The starting design is a 65-residue minibinder that lays two helices against an NlpC/P60 domain-containing protein from Mycobacteriales.

Target: MLRPRLRTAGLTCAVCIALTVPLTTQTPTARADTGSSGSSGSVEIFLPVPTPAGLGALSAAMTQIGRPYKWGGTGPWSWDCSGLVQWAFSTVGISLPRVSQQQAKVGHAIPLSALAPGDIIVFYRDASHVGIYAGLGMVFNAYGPNGVPIGFTPLSHWSDIKTIRRFG

Starting binder: MELIRKHFLKSVKRIMELYREERKKKKGEGGDEAEWIDKNFKIIMKIMALIMRIIELLEEAERLQ

Modelled complex:
Amino acid sequence: MLRPRLRTAGLTCAVCIALTVPLTTQTPTARADTGSSGSSGSVEIFLPVPTPAGLGALSAAMTQIGRPYKWGGTGPWSWDCSGLVQWAFSTVGISLPRVSQQQAKVGHAIPLSALAPGDIIVFYRDASHVGIYAGLGMVFNAYGPNGVPIGFTPLSHWSDIKTIRRFG
Amino acid sequence: MELIRKHFLKSVKRIMELYREERKKKKGEGGDEAEWIDKNFKIIMKIMALIMRIIELLEEAERLQ
Repeated sequence: MLRPRLRTAGLTCAVCIALTVPLTTQTPTARADTGSSGSSGSVEIFLPVPTPAGLGALSAAMTQIGRPYKWGGTGPWSWDCSGLVQWAFSTVGISLPRVSQQQAKVGHAIPLSALAPGDIIVFYRDASHVGIYAGLGMVFNAYGPNGVPIGFTPLSHWSDIKTIRRFG
Repeated sequence: MELIRKHFLKSVKRIMELYREERKKKKGEGGDEAEWIDKNFKIIMKIMALIMRIIELLEEAERLQ
């Protein structure tokens, strides 16, 4: 990138913009959304590839491992599920709503087959829990009741995923 | 990518500290709790290794642009 590797202005003004992941490595930018016939729109294809923003948020959230869950917690000493997620994404410049029900409505909706580390997963029909997918079948989350240490929970703990959202 | 690596390395440090603290508390205990702590830590180490590989791939991709 830079030397201190310069993120050359020739590529993009800001390397930390979503362009930093050449998801289809062999085709820069996946610019070849060669059209299906007659279609003016492109088909959105979701790959199980983390975004820099999601990965950064996941990494930030993991710095909070071991801190206690607290209903309504907004940090820095204790967190609830959506408060942790909101804070984590704020560290990478993304403002999320405070409550999990609203977090379920932002970002790109991702099918389960394309789940990647850094995606948020909203659980339950009423969208009352949210965590950040960490990979390998694990979710990083603040999951009650009060006092339970923030950490990893197997995704298999839940049977009712409401939505998966990706940012960045 | 520098911010992401910074967060990740900080998380690794915190996780290692937590593991050492938990193991220390159970040092004189029977094997079941110590074994559970070690089993969970192995999974967490695999997750951290996965994330590190992804960071390295993204950094390499950034260099090729």

The binder's first helix runs along target residues P52 to I65, while its second rests several isoleucines on a nonpolar surface that includes target L55, M62, L136, M138 and F152. All structures and binding effects here are computed, and only experiments could confirm them. Every edit is to the binder, and each mutant is compared with the current lead, initially the starting design.

Q: Binder L18, in the first helix, contacts target I65, and binder L58, in the second, grazes target L55. What do L18→A and L58→Y do together?

A: They give a large predicted gain, and this mutant becomes the current lead. Y58 hydrogen-bonds to the backbone of target P50 and lies against target P52 and L55. A18 only brushes target I65, and binder R14 gains a hydrogen bond to the backbone of target T63. Tyrosine may anchor one end while alanine lets the other settle, but their contributions cannot be separated.

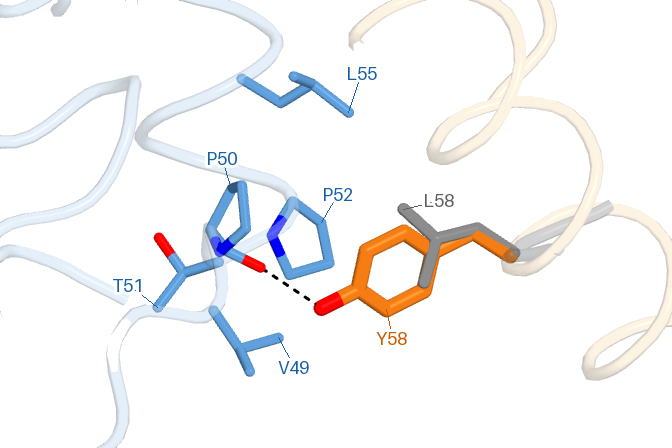
L58→Y near target P50, P52 and L55, with the old side chain gray, the new one orange and target residues blue. These views use one predicted model apiece and draw its polar contacts as dashes; a bond that most other predictions lack is treated as absent in the text.

Q: K13, in the binder's first helix, makes no lasting target contact. What follows from K13→R?

A: Predicted affinity is about the same, so the edit is not kept. Arginine preserves the charge and likewise finds no partner.

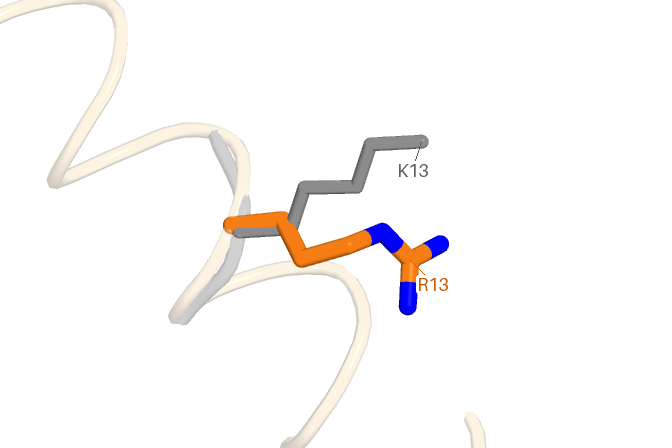
K13→R, with no target residue near enough to show.

Q: Binder A18 and I55 lightly touch target I65 and L55, respectively. How does A18→I with I55→V fare?

A: It scores far below the current lead. I18 presses against target I65, V55 makes no stable contact, and binder R14 loses its hydrogen bond. Added bulk at 18 or lost bulk at 55 could be responsible.

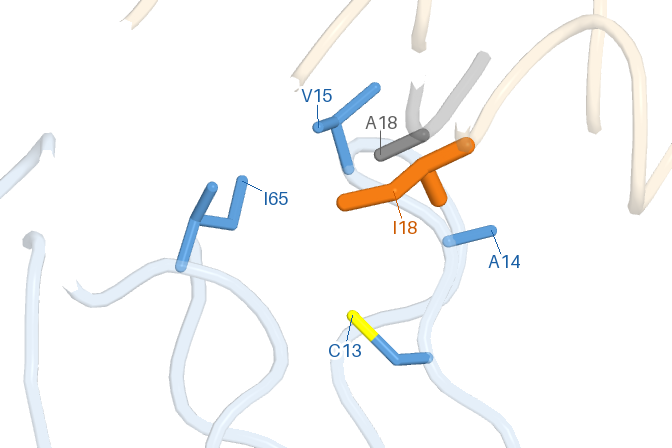
A18→I beside target C13, A14, V15 and I65.

Q: E22, late in the binder's first helix, skims target C13. What is the effect of E22→S?

A: Predicted binding hardly changes, and the current lead stays. The binder shifts and serine has no regular partner, suggesting that the glancing contact matters little.

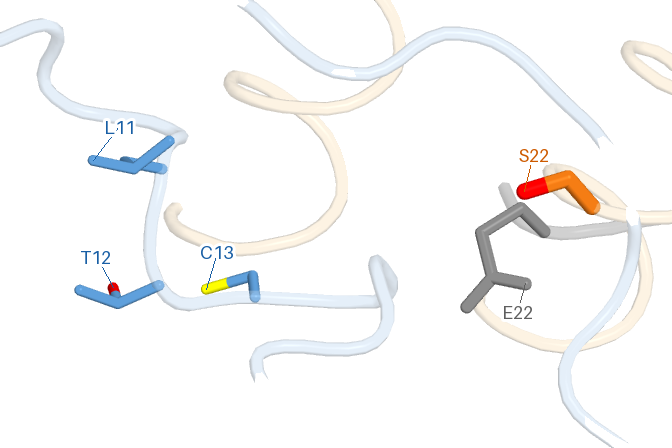
E22→S near target L11, T12 and C13.

Q: Binder R14 hydrogen-bonds to the backbone of target T63 and sits near target R67, another positive residue. What does R14→E do?

A: The mutant scores about level with the current lead and is set aside. E14 touches target T63 without the hydrogen bond, and in a shifted pose binder H7 bonds to the backbone of target G56. That bond and reduced repulsion may offset what is lost.

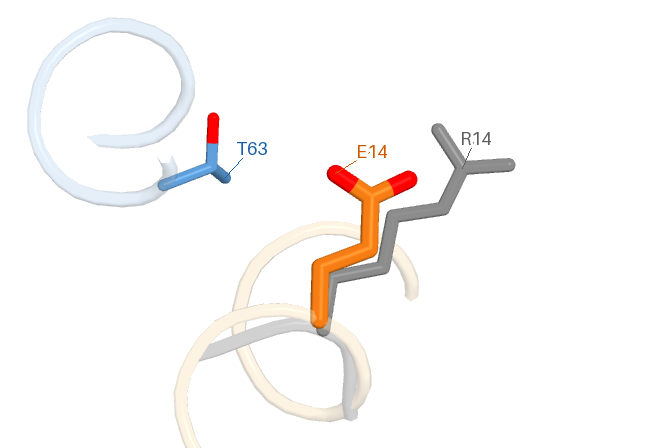
R14→E beside target T63.

Q: Binder I47 sits against target A134, G135, L136 and M138, and Y58 bonds to target P50. What happens with I47→F and Y58→F?

A: The result is a far poorer predicted binder. It cannot be placed reliably on the target, so its contacts are unknown. A ring may be too bulky at 47, and phenylalanine at 58 lacks the bonding hydroxyl, but neither edit is tested alone.

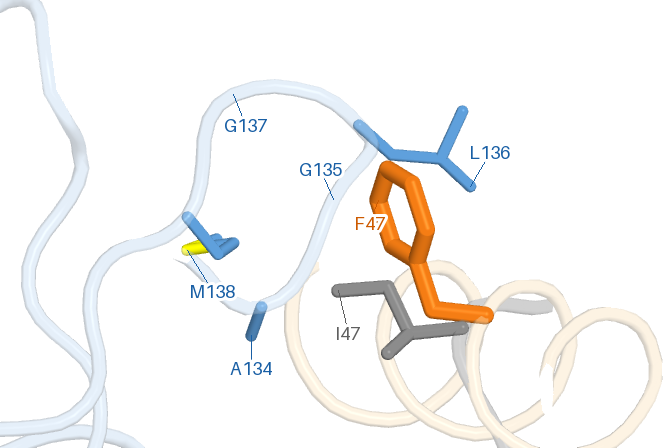
I47→F overlaid on the earlier pose, near target A134 through M138.

Q: In the binder's second helix, I37 contacts target C16 and I55 grazes target L55. How do I37→L and I55→V compare with the current lead?

A: They bring a large predicted loss. Neither new residue holds a target contact, the binder moves, and its S11 leaves target M62 and T63. Both mutants carrying I55→V fare badly, which casts suspicion on valine without isolating it.

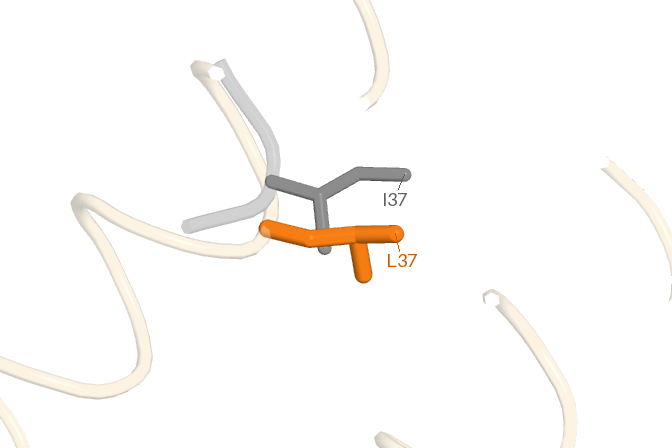
I37→L, with no target residue within drawing range.

Q: Binder I15 nestles against target M62, I65 and F152, whereas binder E33 has no consistent partner. What comes of I15→T with E33→W?

A: The pair is predicted to diminish binding and is dropped. T15 retains only target I65, W33 adds no contact, and binder F8 loses target M62 as the pose changes. The smaller, polar threonine probably covers this greasy patch less well, though W33 may also contribute.

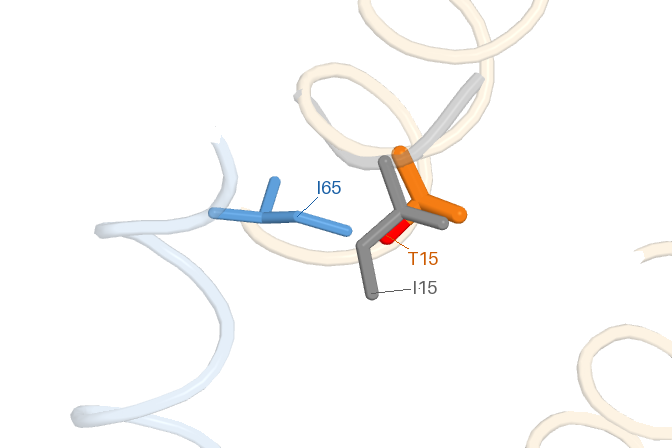
I15→T beside target I65.

Q: N40, in the binder's second helix, just reaches target L19 and M138. What does N40→Q change?

A: Predicted affinity is higher, making this the current lead. Q40 meets target I65, G151 and F152 and hydrogen-bonds to the F152 backbone. One extra methylene likely brings the amide within reach. The binder also shifts, its M1 meeting target P52 and its H7 bonding to the backbone of target G56.

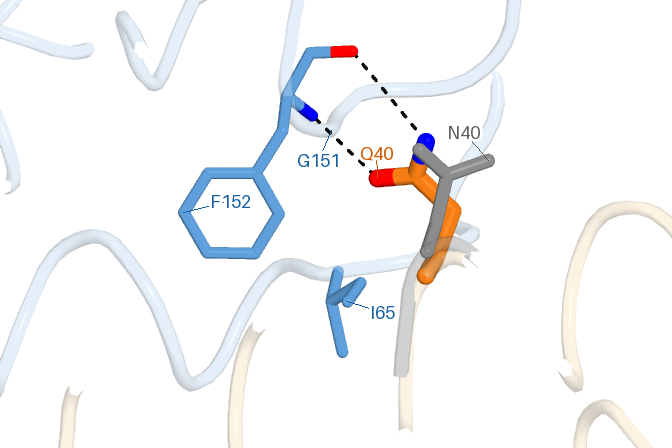
N40→Q with target I65, G151 and F152.

Q: Binder I15 now contacts target M62 and T63, while A18 brushes target T63 and I65. How does I15→F with A18→L score?

A: It scores below the current lead. F15 merely grazes target I65, L18 leans on that residue, and the binder moves, losing its bond from H7 to target G56. The larger side chains may together keep the first helix from seating as before.

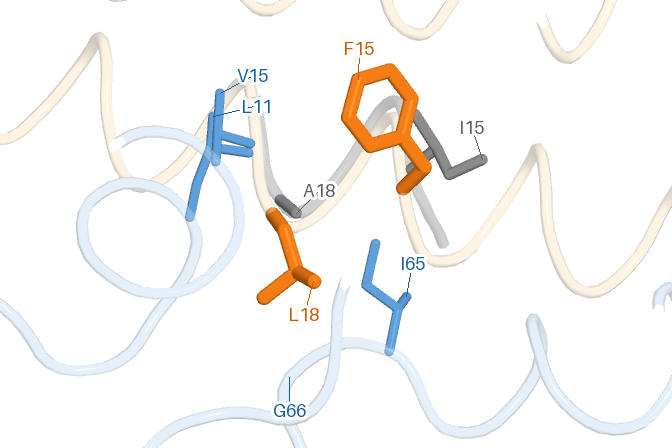
I15→F and A18→L near target L11, V15, I65 and G66.

Q: Binder S11 touches target S59, and binder L57 has no stable target contact. What about S11→N with L57→A?

A: There is no clear predicted gain or loss, and neither edit is kept. N11 hydrogen-bonds to target S59 and touches target A60 and T63, while A57 remains unengaged. The added contacts do not explain the flat result.

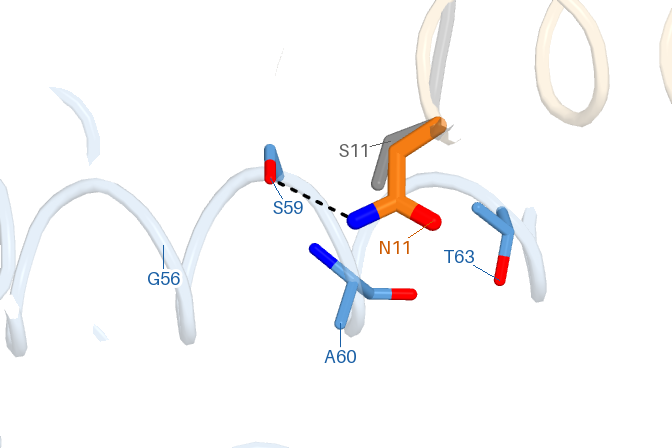
S11→N among target G56, S59, A60 and T63.

Q: Binder E22 now rests on target G66, and I44, in the second helix, on target M62, I65 and F152. What follows from E22→T and I44→R?

A: Predicted affinity is much lower. T22 and binder W36 both lose target G66, and R44 keeps target I65 and F152 but not M62. Placing a charge against nonpolar residues is a plausible cost, although the two edits are confounded.

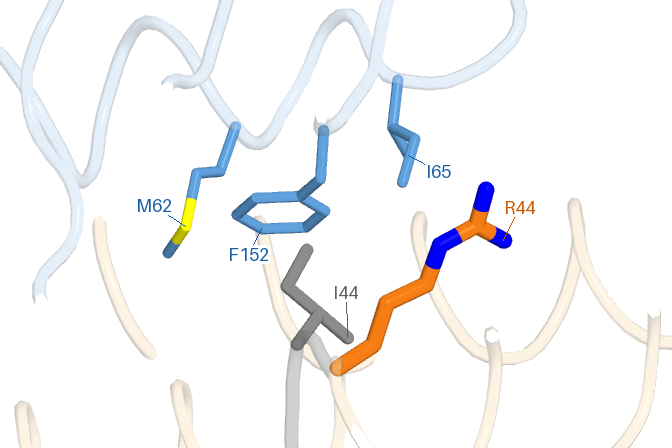
I44→R beside target M62, I65 and F152.

Q: Starting from those same contacts, what do E22→M and I44→A do?

A: They are predicted to boost binding, and both enter the current lead. M22 stays on target G66, while A44 touches only target F152. Methionine may offer a better nonpolar surface, or alanine may ease crowding; the contacts alone do not account for the gain.

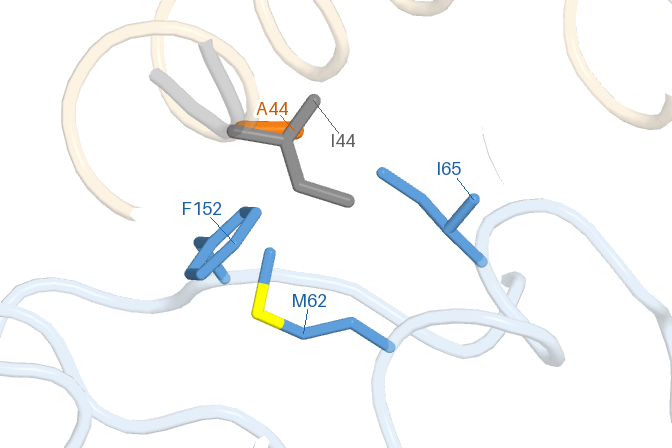
I44→A beside target M62, I65 and F152.

Q: Binder I43 lies against target M138 and F152, and K46 skims target L136. How does I43→V with K46→D fare?

A: Predicted binding is essentially unchanged, so the current lead stands. Both positions keep their contacts, though binder W36 loses target G66. Valine seems sufficient at 43, and the charge at 46 appears to matter little.

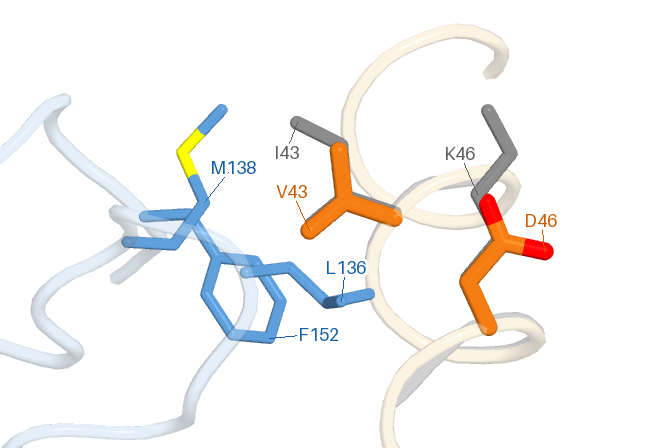
I43→V and K46→D near target L136, M138 and F152.

Q: Binder A44 touches target F152. What does A44→R do alone?

A: It makes a far poorer predicted binder. R44 still meets target F152, but binder M22 and W36 both lose target G66. Here the loss belongs to arginine, whose bulk or charge probably disturbs the neighboring fit.

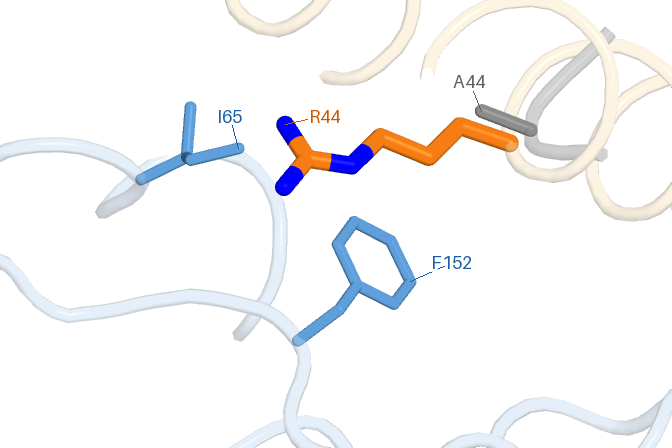
A44→R with target I65 and F152.

Q: L50, in the binder's second helix, lightly touches target P117 and A134 through L136. What is the effect of L50→E?

A: The mutant scores about even with the current lead and is not adopted. E50 makes no persistent contact, suggesting that this position is peripheral.

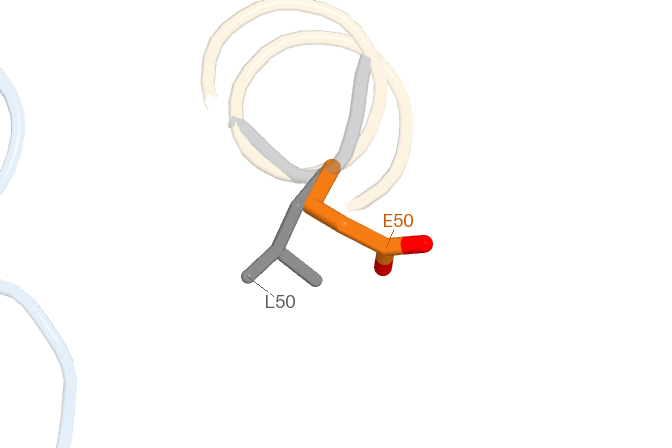
L50→E, with no target residue close enough to appear.

The best design overall carries L18→A, E22→M, N40→Q, I44→A and L58→Y. It is a far better predicted binder than the start, with a confidently modelled interface.

Final binder: MELIRKHFLKSVKRIMEAYREMRKKKKGEGGDEAEWIDKQFKIAMKIMALIMRIIELYEEAERLQ

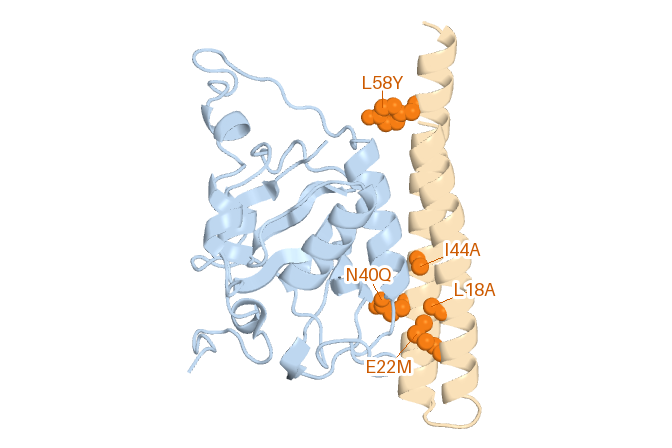
The final complex, with the target pale blue, the binder pale orange and the changed side chains as orange spheres.

For this target, the predictions favor a nonpolar center flanked by hydrogen bonds to the target's backbone. Binder Y58 bonds to target P50, Q40 to target F152, and H7 to target G56, though only the benefit of Q40 is isolated. Aliphatic side chains at binder positions 15, 43, 47, 51 and 54 cover the surface around target L55, M62, L136 and F152. Alanine at 18 and 44 and methionine at 22 are favored as parts of paired edits, while binder positions 13, 14, 46 and 50 tolerate the changes tried.

The clearest thing to avoid is arginine at binder position 44. With less certainty, since the edits come in pairs, the predictions also disfavor bulk at 18, threonine or phenylalanine at 15, valine at 55, and phenylalanines at 47 and 58 together.